# Nanobody substitutions against a Hyphomicrobiales calmodulin-binding protein

Target, a calmodulin-binding protein from Hyphomicrobiales: MFGITIRVSNEAAAFWNLVDEAAALEDAPSFRALNYPAHLTLARYGAIEPARLAAGLEILAAAGPLTIAFDRVCFFDNAPLVLWLRPREDRGLRDLHRHLHTAIGEDGCDPHYRPLQWQPHATLASSVPGRNRQNALDFAEKPIADFSMTFDIADALQWPPVSILHSRQLA

Starting nanobody, numbered sequentially along the chain: EVQLVESGGGLVQPGGSLTLSCAASGFTVSSAFMAWYRQAPGKKRELVAFISVRGDTIYMDSVKGRFTISRDNAKNSVYLQMNSLRAEDTAVYYCAARNVKAFDWSWGQGTLVTVSS

Structure prediction before any mutation:
């Protein structure tokens, strides 16, 4: 898998607290196992020319950092189930996503990450087993305190395992 | 109005060299992302070389070490120096430009490069 993300450079303690709570619903802590910071994925490809990813990243880097607010845990009802943070709507994030896809094209991009289909999300847990489904739904219904994260680094990466192919600071 | 006019294409032998030129009008090349793309018959258009507004360059793996993208701000032009040409480099080459706020690339009409003995 190849992708483009934006990530935080700071500690993001509120995010990591939620990751550790969500990991209690997993057999092993899926997000900590990535060894990768809090991030939003903007595009995902099974195969792509590395130069297309790198050029897309250079275009993203012309944008400044984004501060995004989060107030809700959501889930994808998959097997295994995925818990994630939903960002509040942000025009800067939508514009950044559009800049990327119009720069490198949508060919070969996972349909869920294309313009008009994309649900922005910050993953908390990706491996909740079916036996814990109800506990995960209850976790997602629990109110959380509002917090923000500043996404200030863009990466072109290959996964799994996470390998950073190209990296740029936003701003 | 943005215009990009490519020139310098032609017939060249394997191992030979060509320089492609892209003359820009309606914007300043130093304030834009500039790129060369190519399209061979029956294939998708592919990124060949890219230069950022800061001057960082990116090349597709098959041309790295053989091709060089550059800007001349005084002539408002972008170049692609192509060395050690191979038959697989045969394509129509397009200059492309995109300012930092744009949602689309602007394209030239292309120049044909044929690498054949």
């Amino acid at each position: 898998m190849f992708g483009i993300t934006i990530r935080v450079s700071n500690e993001a303690a509120a995010f990591w607290n939620l990751v550790d709570e969500a990991a209690a619903l997993e057999d092993a802590p899926s997000f900590r196992a990535l060894n990768y910071p809090a991030h939003l994925t903007l595009a995902r490809y099974g195969a792509i020319e590395p130069a297309r990813l790198a050029a897309g990243l250079e275009i993203l880097a012309a944008a400044g950092p984004l501060t995004i607010a989060f107030d809700r845990v959501c889930f994808f009802d998959n097997a295994p189930l995925v818990l994630w943070l939903r960002p509040r709507e942000d025009r800067g994030l939508r514009d950044l996503h559009r800049h990327l896809h119009t720069a490198i094209g949508e060919d070969g991009c996972d349909p869920h990450y294309r313009p008009l289909q994309w649900q922005p999300h910050a993953t908390l847990a990706s491996s909740v087993p079916g036996r814990n489904r109800q506990n995960a739904l209850d976790f997602a219904e629990k109110p959380i305190a509002d917090f923000s994260m500043t996404f200030d680094i863009a990466d072109a990466l290959q996964w799994p395992p996470v390998s950073i192919l190209h990296s740029r600071q936003l701003a | 109005e943005v215009q990009l006019v490519e020139s310098g294409g032609g017939l060249v032998q394997p191992g030979g060299s060509l320089t492609l030129s892209c003359a820009a009008s309606g914007f300043t090349v130093s304030s834009a992302f500039m790129a060369w793309y190519r399209q061979a018959p029956g294939k998708k258009r592919e990124l060949v070389a890219f230069i950022s507004v800061r001057g960082d360059t990116i090349y597709m793996d098959s041309v790295k070490g053989r091709f060089t993208i550059s800007r001349d701000n005084a002539k408002n032009s972008v170049y692609l120096q192509m060395n050690s040409l191979r038959a697989e480099d045969t394509a129509v080459y397009y200059c492309a430009a995109r300012n930092v706020k744009a949602f689309d690339w602007s394209w030239g009409q292309g120049t044909l490069v044929t690498v054949s003995s």

Nothing was measured at the bench: all structures and binding outcomes here were computed.

1. With A102->K and F103->W in CDR3, the nanobody was predicted to bind far less tightly than the start, which remained the working design. Its A102 and F103 had made backbone hydrogen bonds to target H99 and T102 respectively, and the phenyl ring had rested against target D95, R98 and H99. The variant could not be placed reliably. Two larger side chains may have crowded the loop, but neither could be blamed individually.

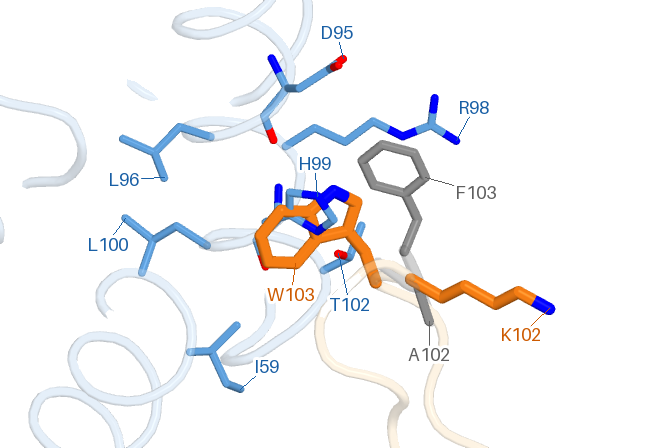
A102->K and F103->W overlaid on the earlier pose near target D95, R98, H99 and T102, with old side chains gray, new ones orange and target residues blue. Throughout, dashed lines are the polar contacts of just the one model drawn; a bond that most other predictions lack is treated as absent in the text.

2. The predicted affinity of the CDR2 variant R54->D plus I58->N came out far ahead of the working design. R54 had sat near target R168, a like charge, whereas D54 only grazed it. I58 had touched target A51, A54 and A55, while N58 kept just A51. The pose shifted: binder F33 traded target A62 for A55, and framework Y37 gained packing and a hydrogen bond at target A103, although binder K44 lost its salt bridge to target D107. Relief of repulsion and better seating were both plausible causes. The two substitutions were carried forward together.

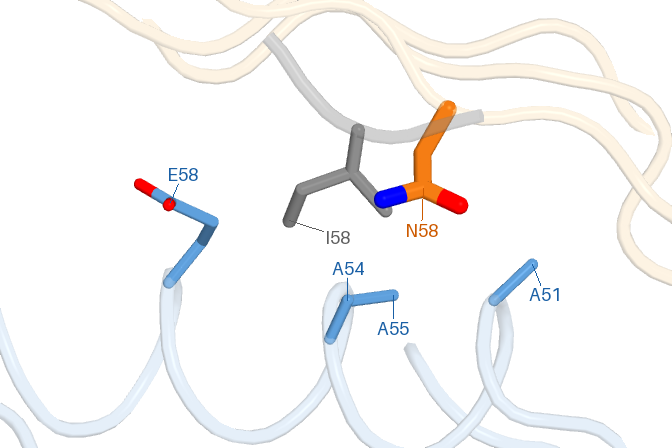
I58->N beside target A51, A54, A55 and E58.

3. The bottom line on R98->Y in CDR3 was much poorer predicted binding. Arginine had packed against target I59 and H99 and hydrogen-bonded to the latter. Tyrosine did likewise, adding contact with target A103 and a bond to the H99 backbone. However, binder Y37 and N58 lost contacts, and binder D54 and D56 came near the acidic target E58. Accommodating the phenol may have cost more elsewhere than it gained locally.

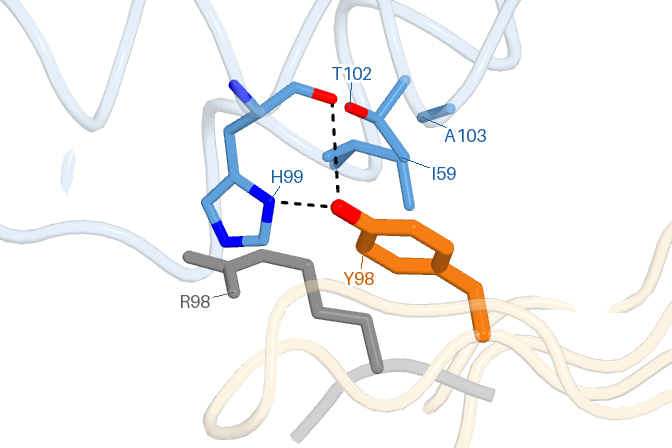
R98->Y beside target I59, H99, T102 and A103.

4. For modelled binding to the target, F33->M in CDR1 with N58->S in CDR2 was very harmful. F33 had covered target A55, E58 and I59, and N58 had touched target A51. No dependable pose emerged for the variant. A flexible methionine may have been a poor replacement for a flat ring on this helix, though the serine could also have contributed.

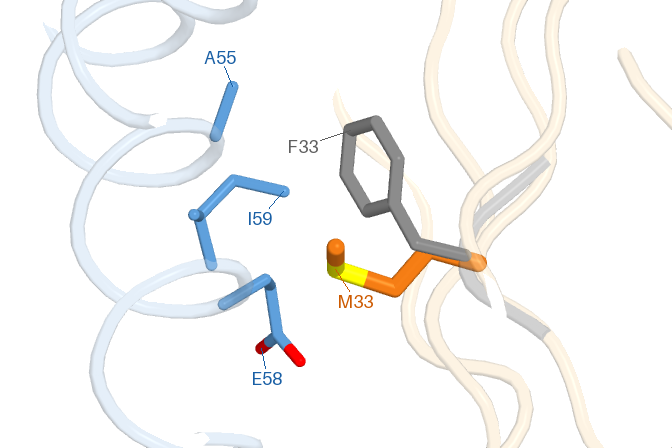
F33->M overlaid on the earlier pose, with target A55, E58 and I59.

5. Predicted affinity for W105->F in CDR3 was essentially unaltered, and the working design kept W105. Both rings lay against target I59, H99, T102 and A103, but phenylalanine could not supply the indole's hydrogen bond to H99. Packing therefore seemed more important than that bond, although a new salt bridge from binder D104 to target R98 may have compensated.

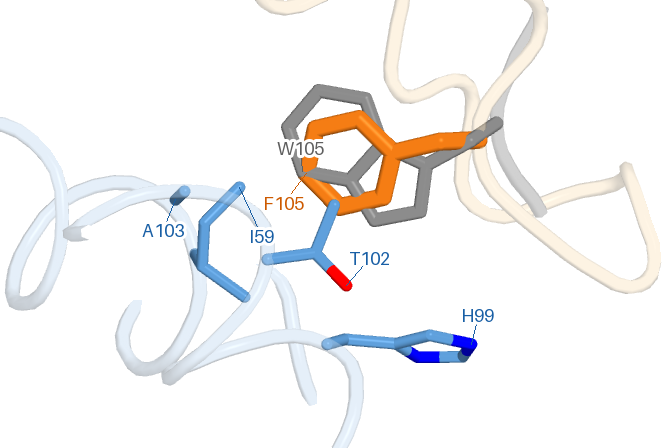
W105->F against target I59, H99, T102 and A103.

6. The complex between the target and the R98->F variant was predicted to be tighter than with the working design. Phenylalanine gave up the hydrogen bond to target H99, kept the packing against I59 and H99, and reached target A62. Binder F103 gained contacts with target A63 and L96 and a backbone hydrogen bond to H99. A ring without polar groups apparently suited this largely hydrophobic patch and let the loop settle. F98 joined the working design.

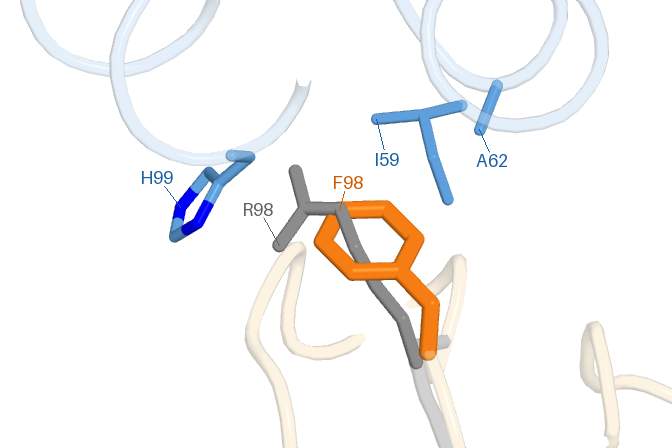
R98->F with target I59, A62 and H99.

7. Set against the working design, the computed affinity of the D54->N variant came out about even. The CDR2 aspartate had only brushed target R168, and asparagine made no lasting contact. A negative charge here thus appeared unnecessary, suggesting that attraction to R168 had not driven trial 2. D54 stayed.

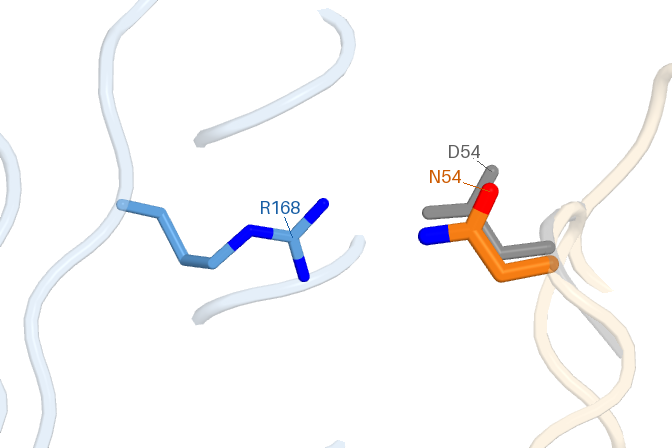
D54->N and target R168.

8. For W105->Q, the upshot was far poorer predicted binding. Tryptophan had spanned target I59, H99, T102 and A103 and bonded to the H99 backbone. Glutamine still hydrogen-bonded to H99 but packed only against T102, and binder F98 slipped off target A62. A small amide seemingly could not replace the broad aromatic surface.

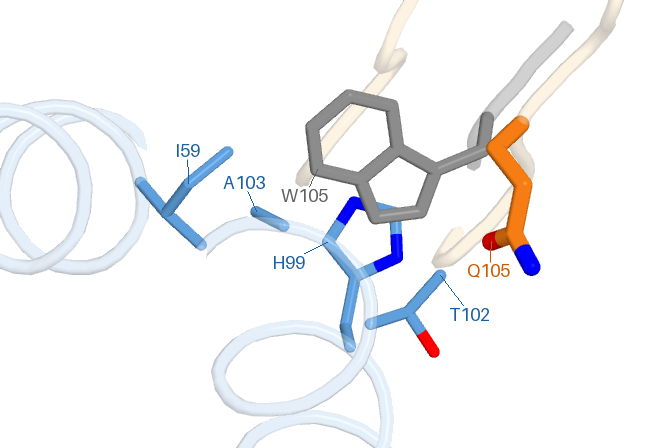
W105->Q near target I59, H99, T102 and A103.

9. The CDR3 pair F103->N and W105->Y was strongly detrimental to predicted binding. N103 retained the backbone hydrogen bond to target H99 but lost the ring's packing against target A63, L96 and H99. Y105 kept most of tryptophan's contacts, missing target A103, while framework L47 left target A51 and R52. Lost hydrophobic contact at binder position 103 was a likely contributor, though it was not tested alone.

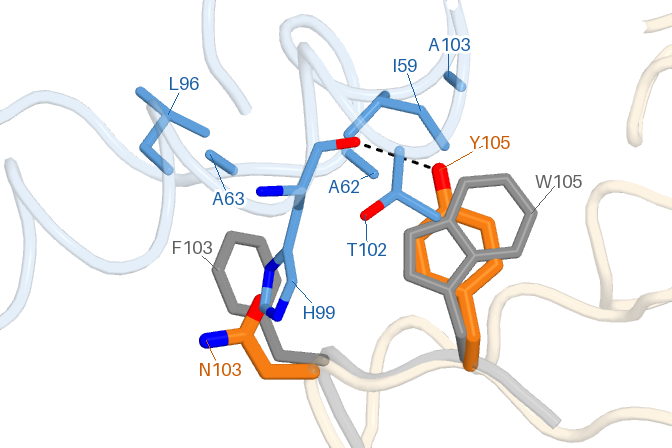
F103->N and W105->Y among target I59, A63, L96, H99, T102 and A103.

10. Modelled affinity for N58->D in CDR2 was about unchanged. Aspartate touched target A51 just as asparagine had, and binder D56 drew near target E58 without evident net cost. The position seemed to tolerate a charge on a side chain of similar shape. The working design retained N58.

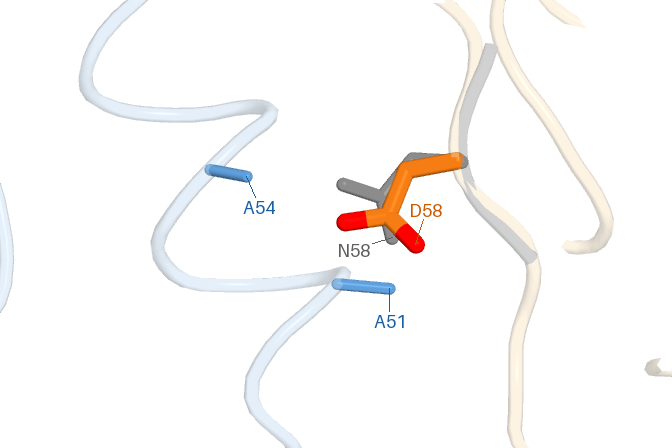
N58->D beside target A51 and A54.

11. With W105->Y alone, the nanobody was expected to bind less tightly than the working design. Tyrosine covered the same four target residues, but its hydrogen bond moved from the backbone of target H99 to that of A103. Binder L47 lost target A51, and binder K44 approached the like-charged target R114. Since phenylalanine had been tolerated, albeit before F98 was present, the hydroxyl may have been the liability. The drop was smaller than in trial 9, supporting a role for binder F103.

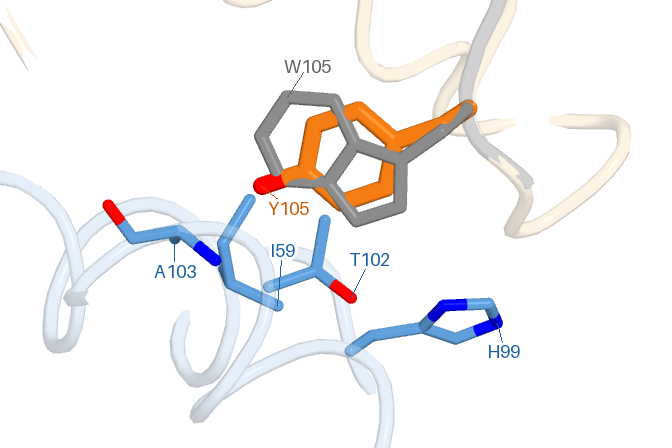
W105->Y against target I59, H99, T102 and A103.

12. The predicted affinity of the D54->W plus F98->Y variant came out far behind the working design. Where aspartate had hardly made contact, W54 lay against target E58, A61, A62 and R168. Y98 exchanged target A62 for T102 and A103 and hydrogen-bonded to H99. As in trial 3, binder Y37 lost its hold on target A103. That repetition cast suspicion on Y98 without clearing W54.

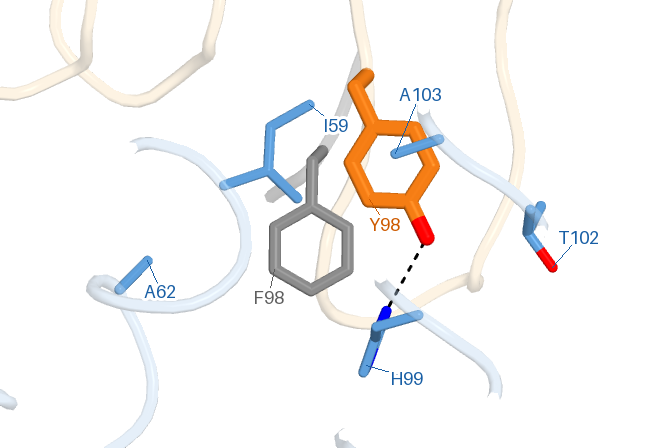
F98->Y with target I59, A62, H99, T102 and A103.

13. The bottom line on W105->R was much weaker computed binding. Of tryptophan's four target partners, arginine kept only T102, and the hydrogen bond vanished. Binder F98 and F103 also lost target A62 and A63 respectively, although binder V100 gained contacts. A flexible, charged side chain probably covered this surface too poorly to keep CDR3 seated.

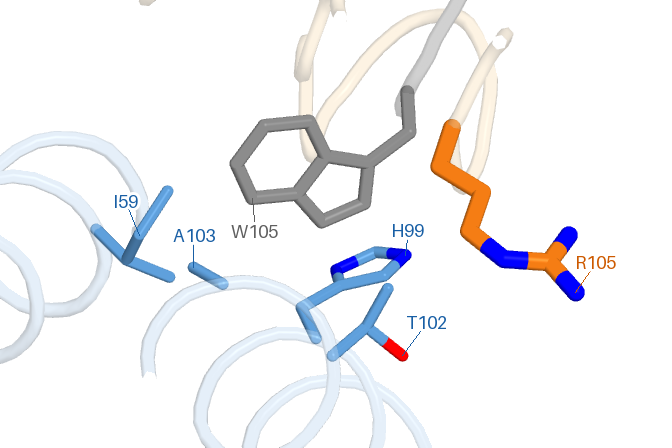
W105->R near target I59, H99, T102 and A103.

14. For predicted binding, S52->D in CDR2 together with F98->H was harmful. D52 touched target E58 as serine had, but now placed two negative charges together. H98 kept target I59 and hydrogen-bonded to H99, losing the packing against A62 and H99. Repulsion, reduced nonpolar contact or both could have been responsible.

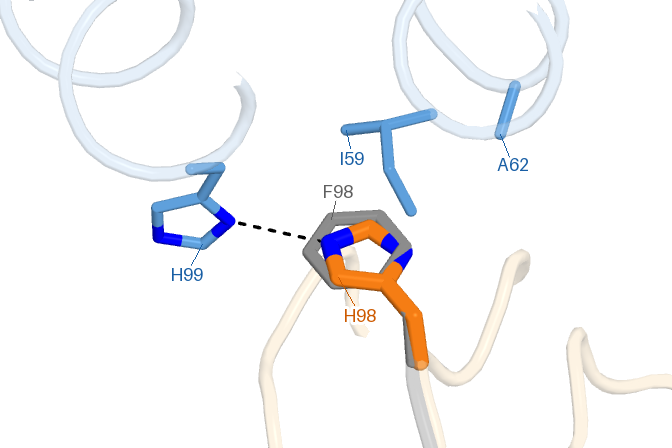
F98->H beside target I59, A62 and H99.

15. Computed affinity for the CDR2 pair F50->H and S52->R was compromised. F50 had lain across target A54, A55 and E58; histidine lost E58 and bonded to the backbone of target A51. R52 added a salt bridge to target E58 but also approached target R168. The new polar interactions may not have repaid that repulsion and the loss of the phenyl ring.

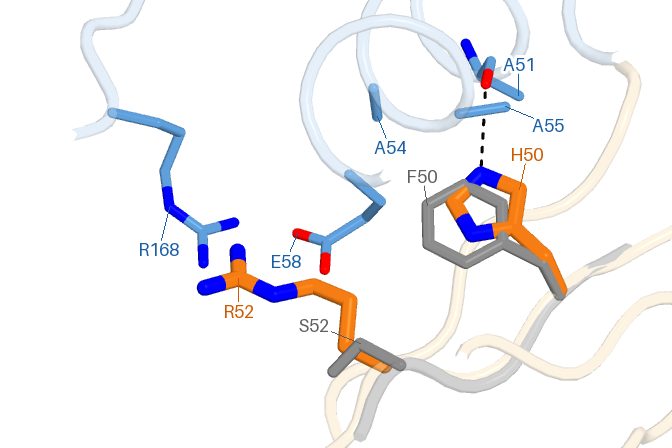
F50->H and S52->R with target A51, A54, A55, E58 and R168.

16. The F98->Q variant was predicted to bind the target less tightly than the working design. Glutamine kept target I59 and H99 and added a hydrogen bond to H99, but lost A62. Binder F103 also surrendered the contacts gained in trial 6, suggesting that F98 helped to position it. A new salt bridge from binder D104 to target R98 apparently did not make up the difference.

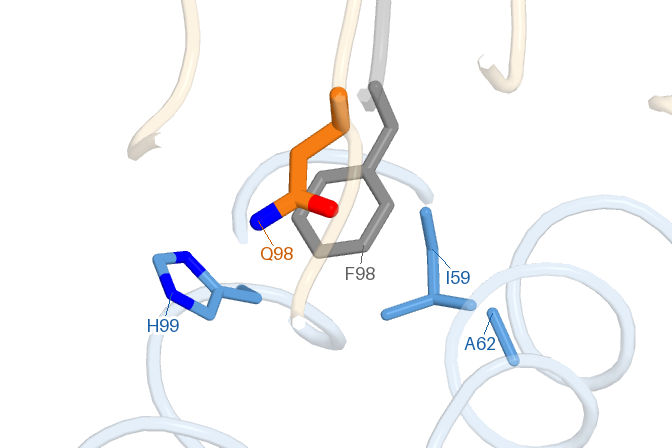
F98->Q beside target I59, A62 and H99.

The best design overall came from trial 6. It carried R54->D, I58->N and R98->F, had a confidently modelled interface, and was predicted to bind far better than the start.

Final sequence: EVQLVESGGGLVQPGGSLTLSCAASGFTVSSAFMAWYRQAPGKKRELVAFISVDGDTNYMDSVKGRFTISRDNAKNSVYLQMNSLRAEDTAVYYCAAFNVKAFDWSWGQGTLVTVSS

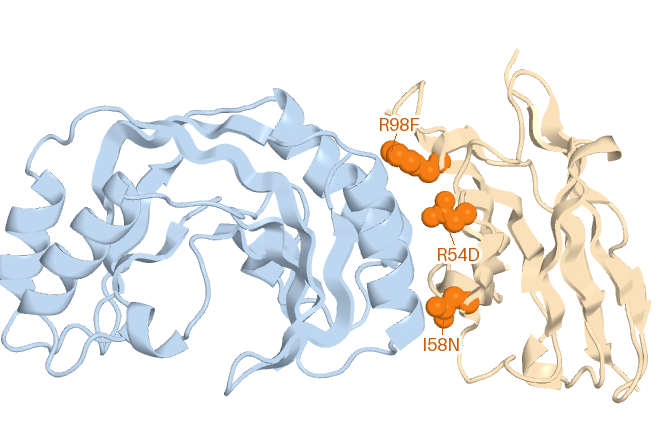
The whole final complex, with the target pale blue, the binder pale orange and the side chains differing from the start as orange spheres.

Overall, the predictions favored aromatic packing against the target's helices. In CDR3, that meant phenylalanine at 98 for target I59, A62 and H99, phenylalanine at 103 for target A63, L96 and H99, and tryptophan, or possibly phenylalanine, at 105. Binder F33 and F50 covered the target helix around A55 and E58, although they, like F103, were only replaced in paired substitutions. Framework Y37 and L47 added contacts on either side.

In CDR2, the predictions favored serine at 52 and accepted aspartate or asparagine at 54 and 58. They argued against tyrosine or other polar groups at binder 98, and against glutamine, arginine or tyrosine at 105. More tentatively, they disfavored enlarging binder 102 and 103 together, placing arginine near target R168, or putting an acid at binder 52 beside target E58. Extra hydrogen bonds and salt bridges generally did not rescue predicted binding once the aromatic packing was disturbed.